Reshaping an antibody against a DUF4440 domain-containing protein

The target is a DUF4440 domain-containing protein from Xaviernesmea: MVALRAASAAPVQDLDHLRLLEERLHQPAIRANAEAVAALLAEDFVEIGSSGRVYQRDEIIAAMADEATMRPRAPVEAWDYQLRALAPGEAQLLYRTGERIDGALSKIRLRSSLWGWIDGRWQMRFHQGTPEACHGER

The starting binder is an antibody Fv, numbered sequentially along each chain: VH: QVQLQQSGPELVKPGASVKISCKASGYTFTRSYMSWVKQRPGEGPEWIGRINPGVGLTSSTGKFKDKATLTADKSSNTAYIHLSSLTSEDSAVYFCARRKLDRGFLYWGQGTTLTVSS VL: DIQMTQSPASLSASVGEAVTITCRLSENVSSFLAWYQQKQGKSPQLLVYRGSNLLEGVPSRFSGSGSGTQFSLKINSLQPEDFGTYYCQHFYGAPYTFGGGTKLEIK

Structure prediction before any mutation:
């Protein structure tokens, strides 16, 4: 496994770069473009959605394309990004998202994404969104 | 170099079961789907289903839901298709095939001929 | 399931001629369609991926075109080694349906 230690194989994990790639998947225009979405997802991509449903790569590509036939989503705001460098060519992003509706931030989700350096580019291998804990009870 | 090596031909009686293997090498077995494809003589290929060996998730067509069970053994890098309650309609060549992103099935096993005969 | 209609079902042509095979789909698959060649007794071999991309090592006389619900495979200047059966297949979500095939015979 010399390739795992080769200096030319994987770039240093860069929070700003990975955040940029992550946020492309938040953009309605990108989500509507099946080829653009496919380029960001690894072969073995798996997502656990906030509803608890498990999606495989093809299902996510198709689901995002179906959004284009629906009413536009409220813009997604994302903040509190943290990068965990797990291994050469492997990184985890942790962050929060929310939707601003009538000036109020709602539908807060805690997000975890795993990115791998595969075939000369970063590709997402895993994504999970979890609804935030109930307010006022804590 | 990616290779998919399948088990040899099978001659079985109606009502029996059979398990066909596909041993993978040249790539990380647990990071790619493995698909199975059926092809009857004189007919086009028919996709049966796939398995993600890393997490054990499978999907298959409704036609094969009760006919085929897909499994994988990570320790031997081997995928399997188990076919049950065999009839003459199950006589076919069965291929394992590996998808390479959105390029379709770039890598194929050599095929395993199954003959169901009384 | 996405239905796929491949035409013609069979085709005879002379060496040096150009032929075109078409694949029509019941649903839009964007560019997620591949073309395969299959020789008798062998597994299918990928020729064209994502509608129009020629796999490395495939002769340049092969070309793919189309998107959405209609795709074509063209072979210019047909050679003796090009006979066999050709299949289209989509990858826009399971199940990954194949076309019925086009058997190409050399006159």

The site on the target is largely acidic. Glu35, Asp58 and Glu59 lie in helices, Glu43, Asp44 and Asp119 in loops, and Glu90 in a strand. Among them sit Arg57, Arg125, a strand patch of Val46, Val54 and Gln56, and nonpolar helical residues such as Ala34 and Ile61.

Nothing here is measured: every structure and outcome comes from a computational prediction. Each candidate is built from and compared with the baseline, the best design so far.

1. The first candidate combines heavy-chain L57A in CDR-H2 with light-chain F91T in CDR-L3. Leu57 rests against target Gln56, while Phe91 has no consistent target contact. Predicted binding is greatly reduced, and the antibody cannot be placed with confidence. Alanine may be too short to cover the strand patch, although losing Phe91 could also disturb the antibody's own packing. Neither swap is kept.

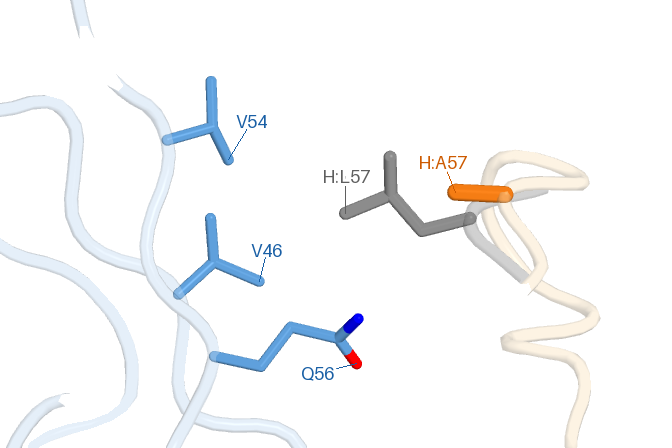
Heavy-chain L57A is overlaid on the baseline pose near target Val46, Val54 and Gln56, with the old side chain gray, the new one orange and target residues blue. Here and below, any dashes link polar atoms that lie close in one sampled model; the text follows the consensus of the predictions, so the two can differ.

2. Next come heavy-chain T58H in CDR-H2 and L101N in CDR-H3. Thr58 grazes target Gln56, and Leu101 lies against target Glu43 while hydrogen bonding to it through the backbone. The candidate is inferior by the score and is dropped. No reliable pose emerges, so contacts cannot explain the loss or assign it to either swap.

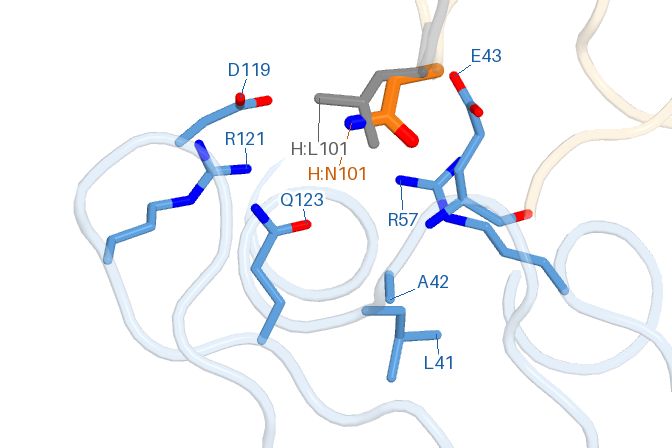
Heavy-chain L101N is shown with target Glu43, Arg57 and Asp119.

3. Heavy-chain R31L in CDR-H1 is paired with light-chain Y92F in CDR-L3. Arg31 forms a salt bridge with target Glu90 and lies against target Arg125 despite their like charges. Tyr92 brushes target Ala34, Ala62 and Ala65. The pair is predicted to destabilize the complex severely, and the baseline stands. The new pose is uncertain, but losing the salt bridge may cost more than relieving the repulsion gains. The missing tyrosine hydroxyl could also contribute.

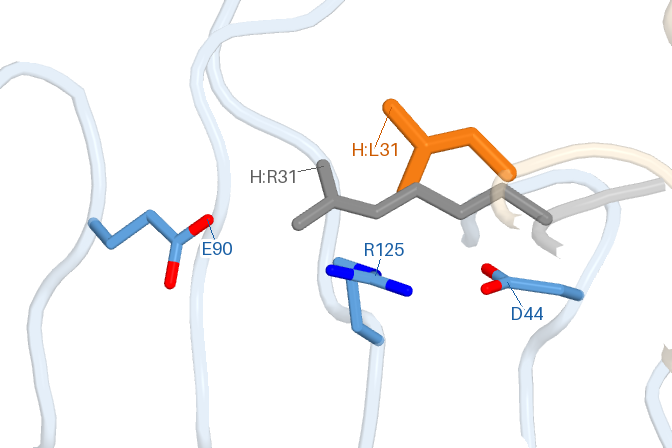
Heavy-chain R31L is shown beside target Asp44, Glu90 and Arg125.

4. Two conservative swaps, heavy-chain R99K and L101I, alter CDR-H3. Arg99 sits near the like charge of target Arg57, and Leu101 contacts target Glu43. This candidate is far inferior by the score and is set aside, with no dependable pose to inspect. Lysine keeps the charge but offers fewer hydrogen bonds, while isoleucine branches closer to the backbone, so either might upset the loop.

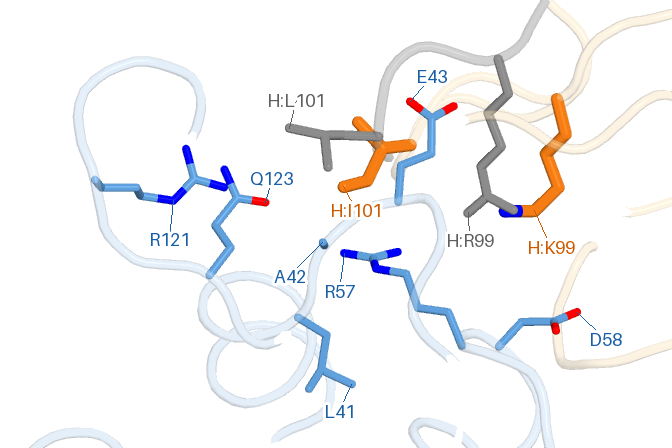
Heavy-chain L101I and R99K are shown with target Glu43, Arg57 and Asp58.

5. Heavy-chain R50I and N52L make CDR-H2 more hydrophobic. Arg50 has a salt bridge to target Asp58, and Asn52 lightly touches target Asp44 and Val46. Predicted binding is reduced, so both swaps are discarded. The antibody adopts a different pose, with Leu52 against Asp44 and Ile50 lacking a steady partner. Nonpolar side chains probably compensate poorly for polar ones beside these carboxylates.

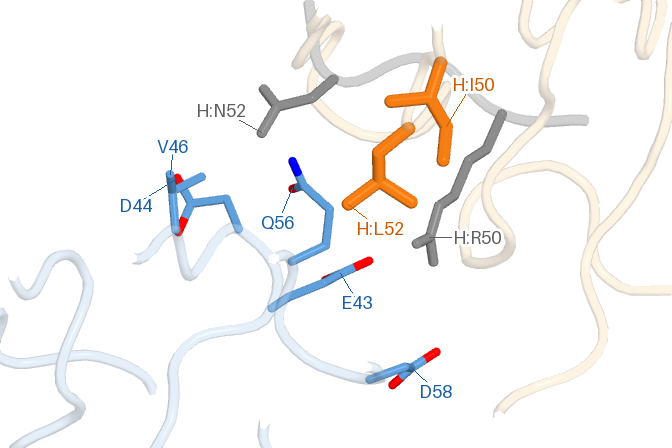
Heavy-chain N52L and R50I are shown near target Asp44, Val46, Gln56 and Asp58.

6. This candidate carries light-chain F32H in CDR-L1 and F91D in CDR-L3. Phe32 nestles against target Ala34, Glu35 and Ile61, whereas Phe91 makes no lasting target contact. Predicted binding is sharply reduced, leaving the baseline in place. No trustworthy pose is found. Histidine may cover the helical surface less well, and aspartate may be unwelcome in an aromatic position near an acidic site.

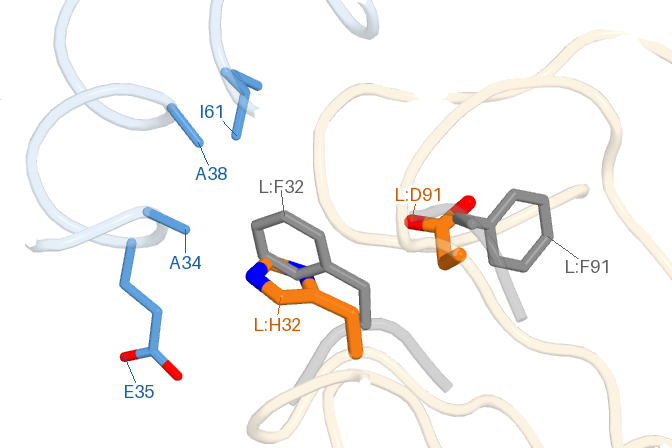
Light-chain F32H and F91D are overlaid on the baseline pose with target Ala34, Glu35, Ala38 and Ile61.

7. Heavy-chain R50Y and L101V replace the arginine that pairs with target Asp58 and the leucine that meets target Glu43. The result is far inferior by the score, and neither swap carries forward. The placement is too uncertain to read contacts from. Tyrosine cannot form the salt bridge, a plausible cost, but the effect of valine cannot be separated out.

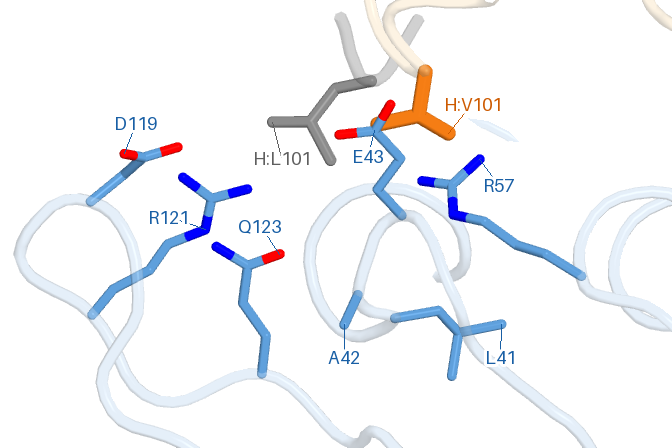
Heavy-chain L101V is shown among target Glu43, Arg57 and Asp119.

8. Heavy-chain Y33V in CDR-H1 and L101G in CDR-H3 shrink two side chains. Tyr33 touches and hydrogen bonds to target Gln56, and Leu101 lies against target Glu43. Predicted binding is improved, and this becomes the baseline. Val33 now contacts target Asp44, while Gly101 keeps the backbone hydrogen bond to Glu43. Heavy-chain Arg50 gains a hydrogen bond to Gln56 and heavy-chain Asn52 gains one to the Asp44 backbone, although heavy-chain Lys100 loses its salt bridge to Glu43. Less bulk may let the loops settle more favorably, but neither swap can be credited alone.

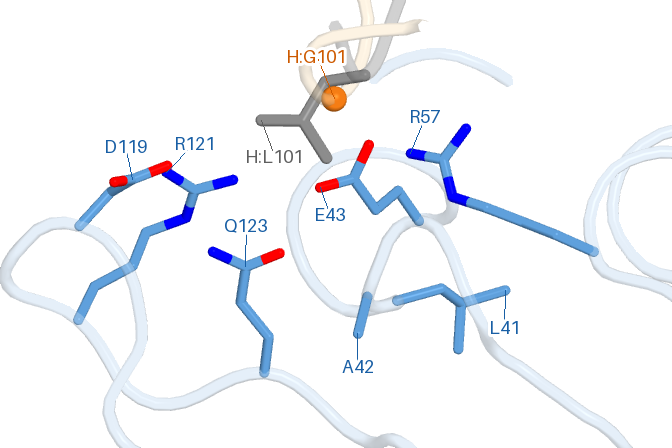
Heavy-chain L101G is shown with target Glu43, Arg57 and Asp119.

9. Heavy-chain L57F and K100N follow. In the new baseline, Leu57 covers target Val46, Val54 and Gln56, and Lys100 in CDR-H3 forms a salt bridge with target Asp119. The swaps are predicted to destabilize the complex and are not kept. Phe57 retains the valines but loses Gln56, Asn100 only skims target Glu43 and Asp119, and heavy-chain Gly101 loses its hydrogen bond. A looser hold on the acidic loops, a poorer fit of the ring, or both could be responsible.

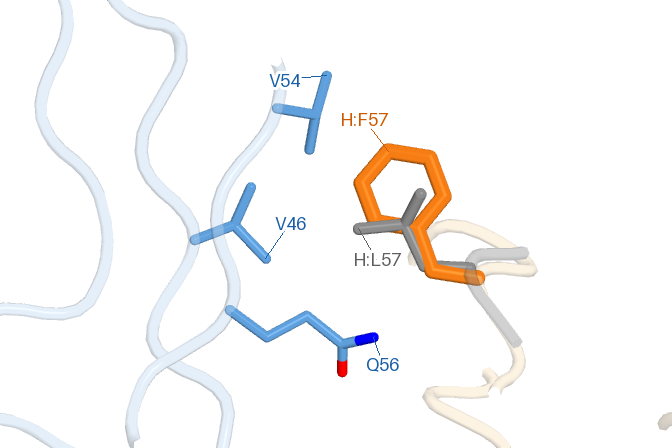
Heavy-chain L57F is shown beside target Val46, Val54 and Gln56.

10. Heavy-chain V33F is combined with light-chain R50E in CDR-L2. Val33 contacts target Asp44, and light-chain Arg50 forms a salt bridge with target Glu35. Predicted binding is greatly reduced, and the baseline holds. With no convincing pose, the reasons are inferred: the charge reversal probably repels Glu35, and phenylalanine may bring back crowding at position 33.

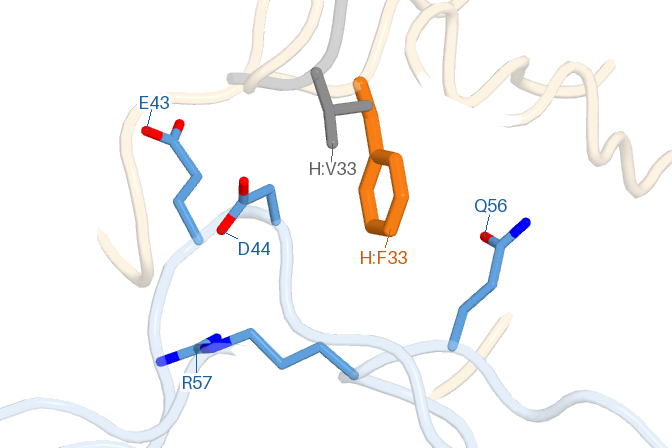
Heavy-chain V33F is shown with target Glu43, Asp44, Gln56 and Arg57.

11. Heavy-chain L57D accompanies light-chain Y92Q. Leu57 sits on the strand patch, while Tyr92 has glancing contacts with target Ala34, Asp58, Ala62 and Ala65. The candidate is far inferior by the score and is rejected. Its pose is unresolved, but burying a carboxylate against two valines is likely costly. Alanine, phenylalanine and aspartate at position 57 all accompany losses, which suggests that leucine fits well, though each comes with a second swap.

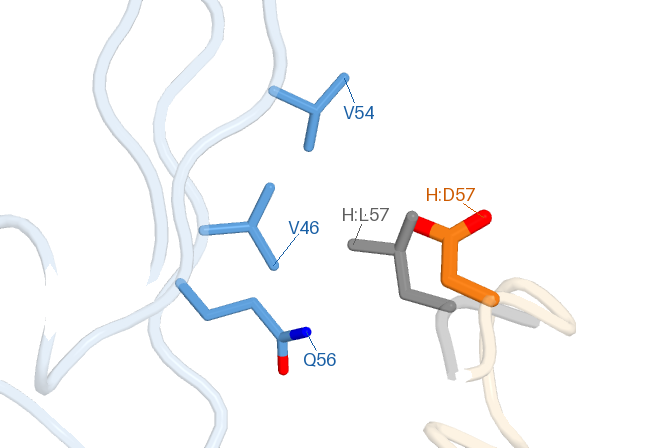
Heavy-chain L57D is overlaid on the baseline pose near target Val46, Val54 and Gln56.

12. Light-chain A94H and P95H change neighbors in CDR-L3. Ala94 makes a backbone hydrogen bond to target Asp58, and Pro95 has no regular target contact. The pair is predicted to stabilize the complex, and both swaps join the baseline. His94 lies against target Glu59 and hydrogen bonds to it, while His95 finds no steady partner. The salt bridge to Asp58 passes from heavy-chain Arg50 to heavy-chain Arg99. The gain could come from the new hydrogen bond or from freeing the backbone of proline's constraint.

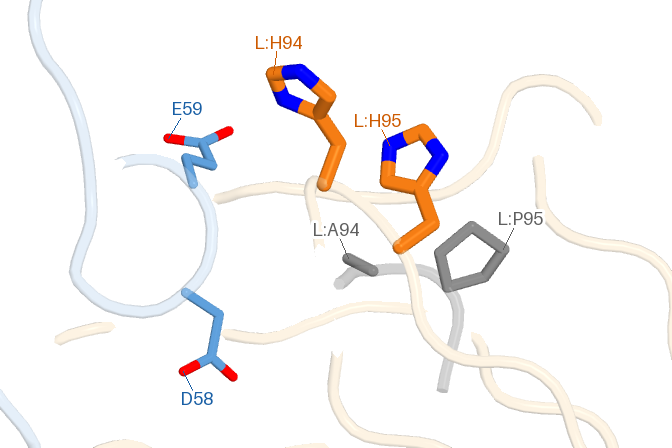
Light-chain A94H and P95H are shown with target Asp58 and Glu59.

13. Heavy-chain N52H and D102W introduce rings into CDR-H2 and CDR-H3. Asn52 hydrogen bonds to the backbone of target Asp44, and Asp102 forms a salt bridge with target Arg57. Predicted binding is reduced, so the baseline is retained. His52 keeps the hydrogen bond and presses against target Asp44 and Val46. Trp102 reaches target Glu35, Ala38 and Ala39, and light-chain Arg50 gains a salt bridge to Glu35. However, the Arg57 bridge disappears, as do the links from heavy-chain Arg50 to target Gln56 and heavy-chain Lys100 to target Asp119. The added packing apparently does not repay these polar losses.

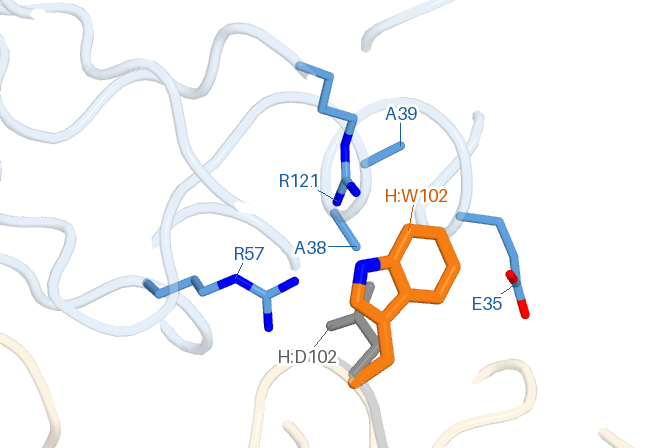
Heavy-chain D102W is shown near target Glu35, Ala38, Ala39 and Arg57.

14. Light-chain H94A and H95T replace the histidine bonded to target Glu59 and its neighbor, which has no steady contact. Predicted binding is essentially unchanged, and the baseline keeps its histidines. Ala94 still touches Glu59, light-chain Gly93 gains a backbone-to-backbone hydrogen bond with target Asp58, and heavy-chain Lys100 loses its bridge to target Asp119. Neither histidine seems essential, so the gain in candidate 12 may owe more to removing Pro95.

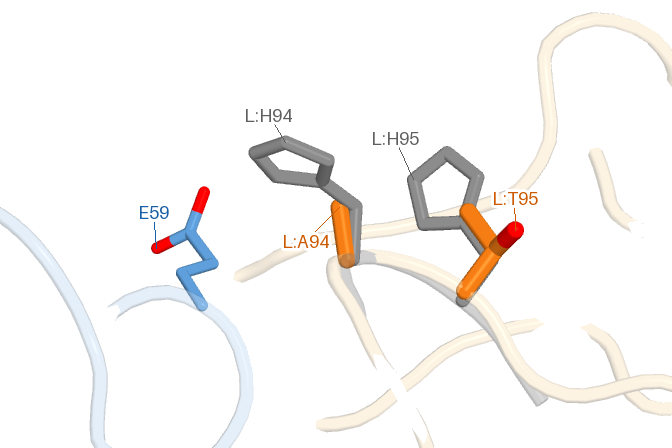
Light-chain H94A and H95T are shown beside target Glu59.

The best design is candidate 12, with heavy-chain Y33V and L101G and light-chain A94H and P95H. It is far superior to the start by the score, and its interface is predicted with confidence.

Its sequence is: VH: QVQLQQSGPELVKPGASVKISCKASGYTFTRSVMSWVKQRPGEGPEWIGRINPGVGLTSSTGKFKDKATLTADKSSNTAYIHLSSLTSEDSAVYFCARRKGDRGFLYWGQGTTLTVSS VL: DIQMTQSPASLSASVGEAVTITCRLSENVSSFLAWYQQKQGKSPQLLVYRGSNLLEGVPSRFSGSGSGTQFSLKINSLQPEDFGTYYCQHFYGHHYTFGGGTKLEIK

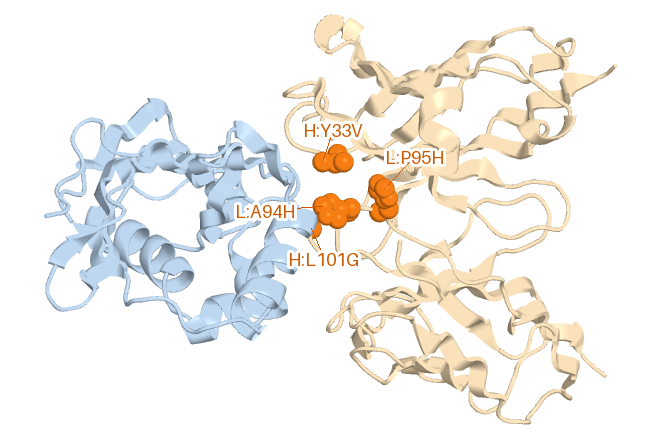
The whole final complex is shown with the target pale blue, the binder pale orange and the side chains that differ from the start as orange spheres.

Against this target, the predictions favor charged and polar partners across the site. On the heavy chain, Arg31, Arg99, Lys100 and Asp102 pair with target Glu90, Asp58, Asp119 and Arg57, respectively, although the Asp119 bridge appears replaceable. Heavy-chain Arg50 and Asn52 hydrogen bond to target Gln56 and the Asp44 backbone. Target Glu43 is held by heavy-chain Ser32 and the backbones of Val33 and Gly101. Light-chain Ser31, His94 and Tyr96 add hydrogen bonds to target Glu35, Glu59 and Asp58.

The predictions also favor leucine at heavy-chain 57 over the strand patch, phenylalanine at light-chain 32 on the helical surface, small residues together at heavy-chain 33 and 101, and probably something other than proline at light-chain 95. They disfavor trading salt bridges for hydrophobic bulk, placing acidic side chains near target Glu35 or the valines, and making light-chain Phe91 polar. Because every candidate changes two residues, each single-position preference remains an inference.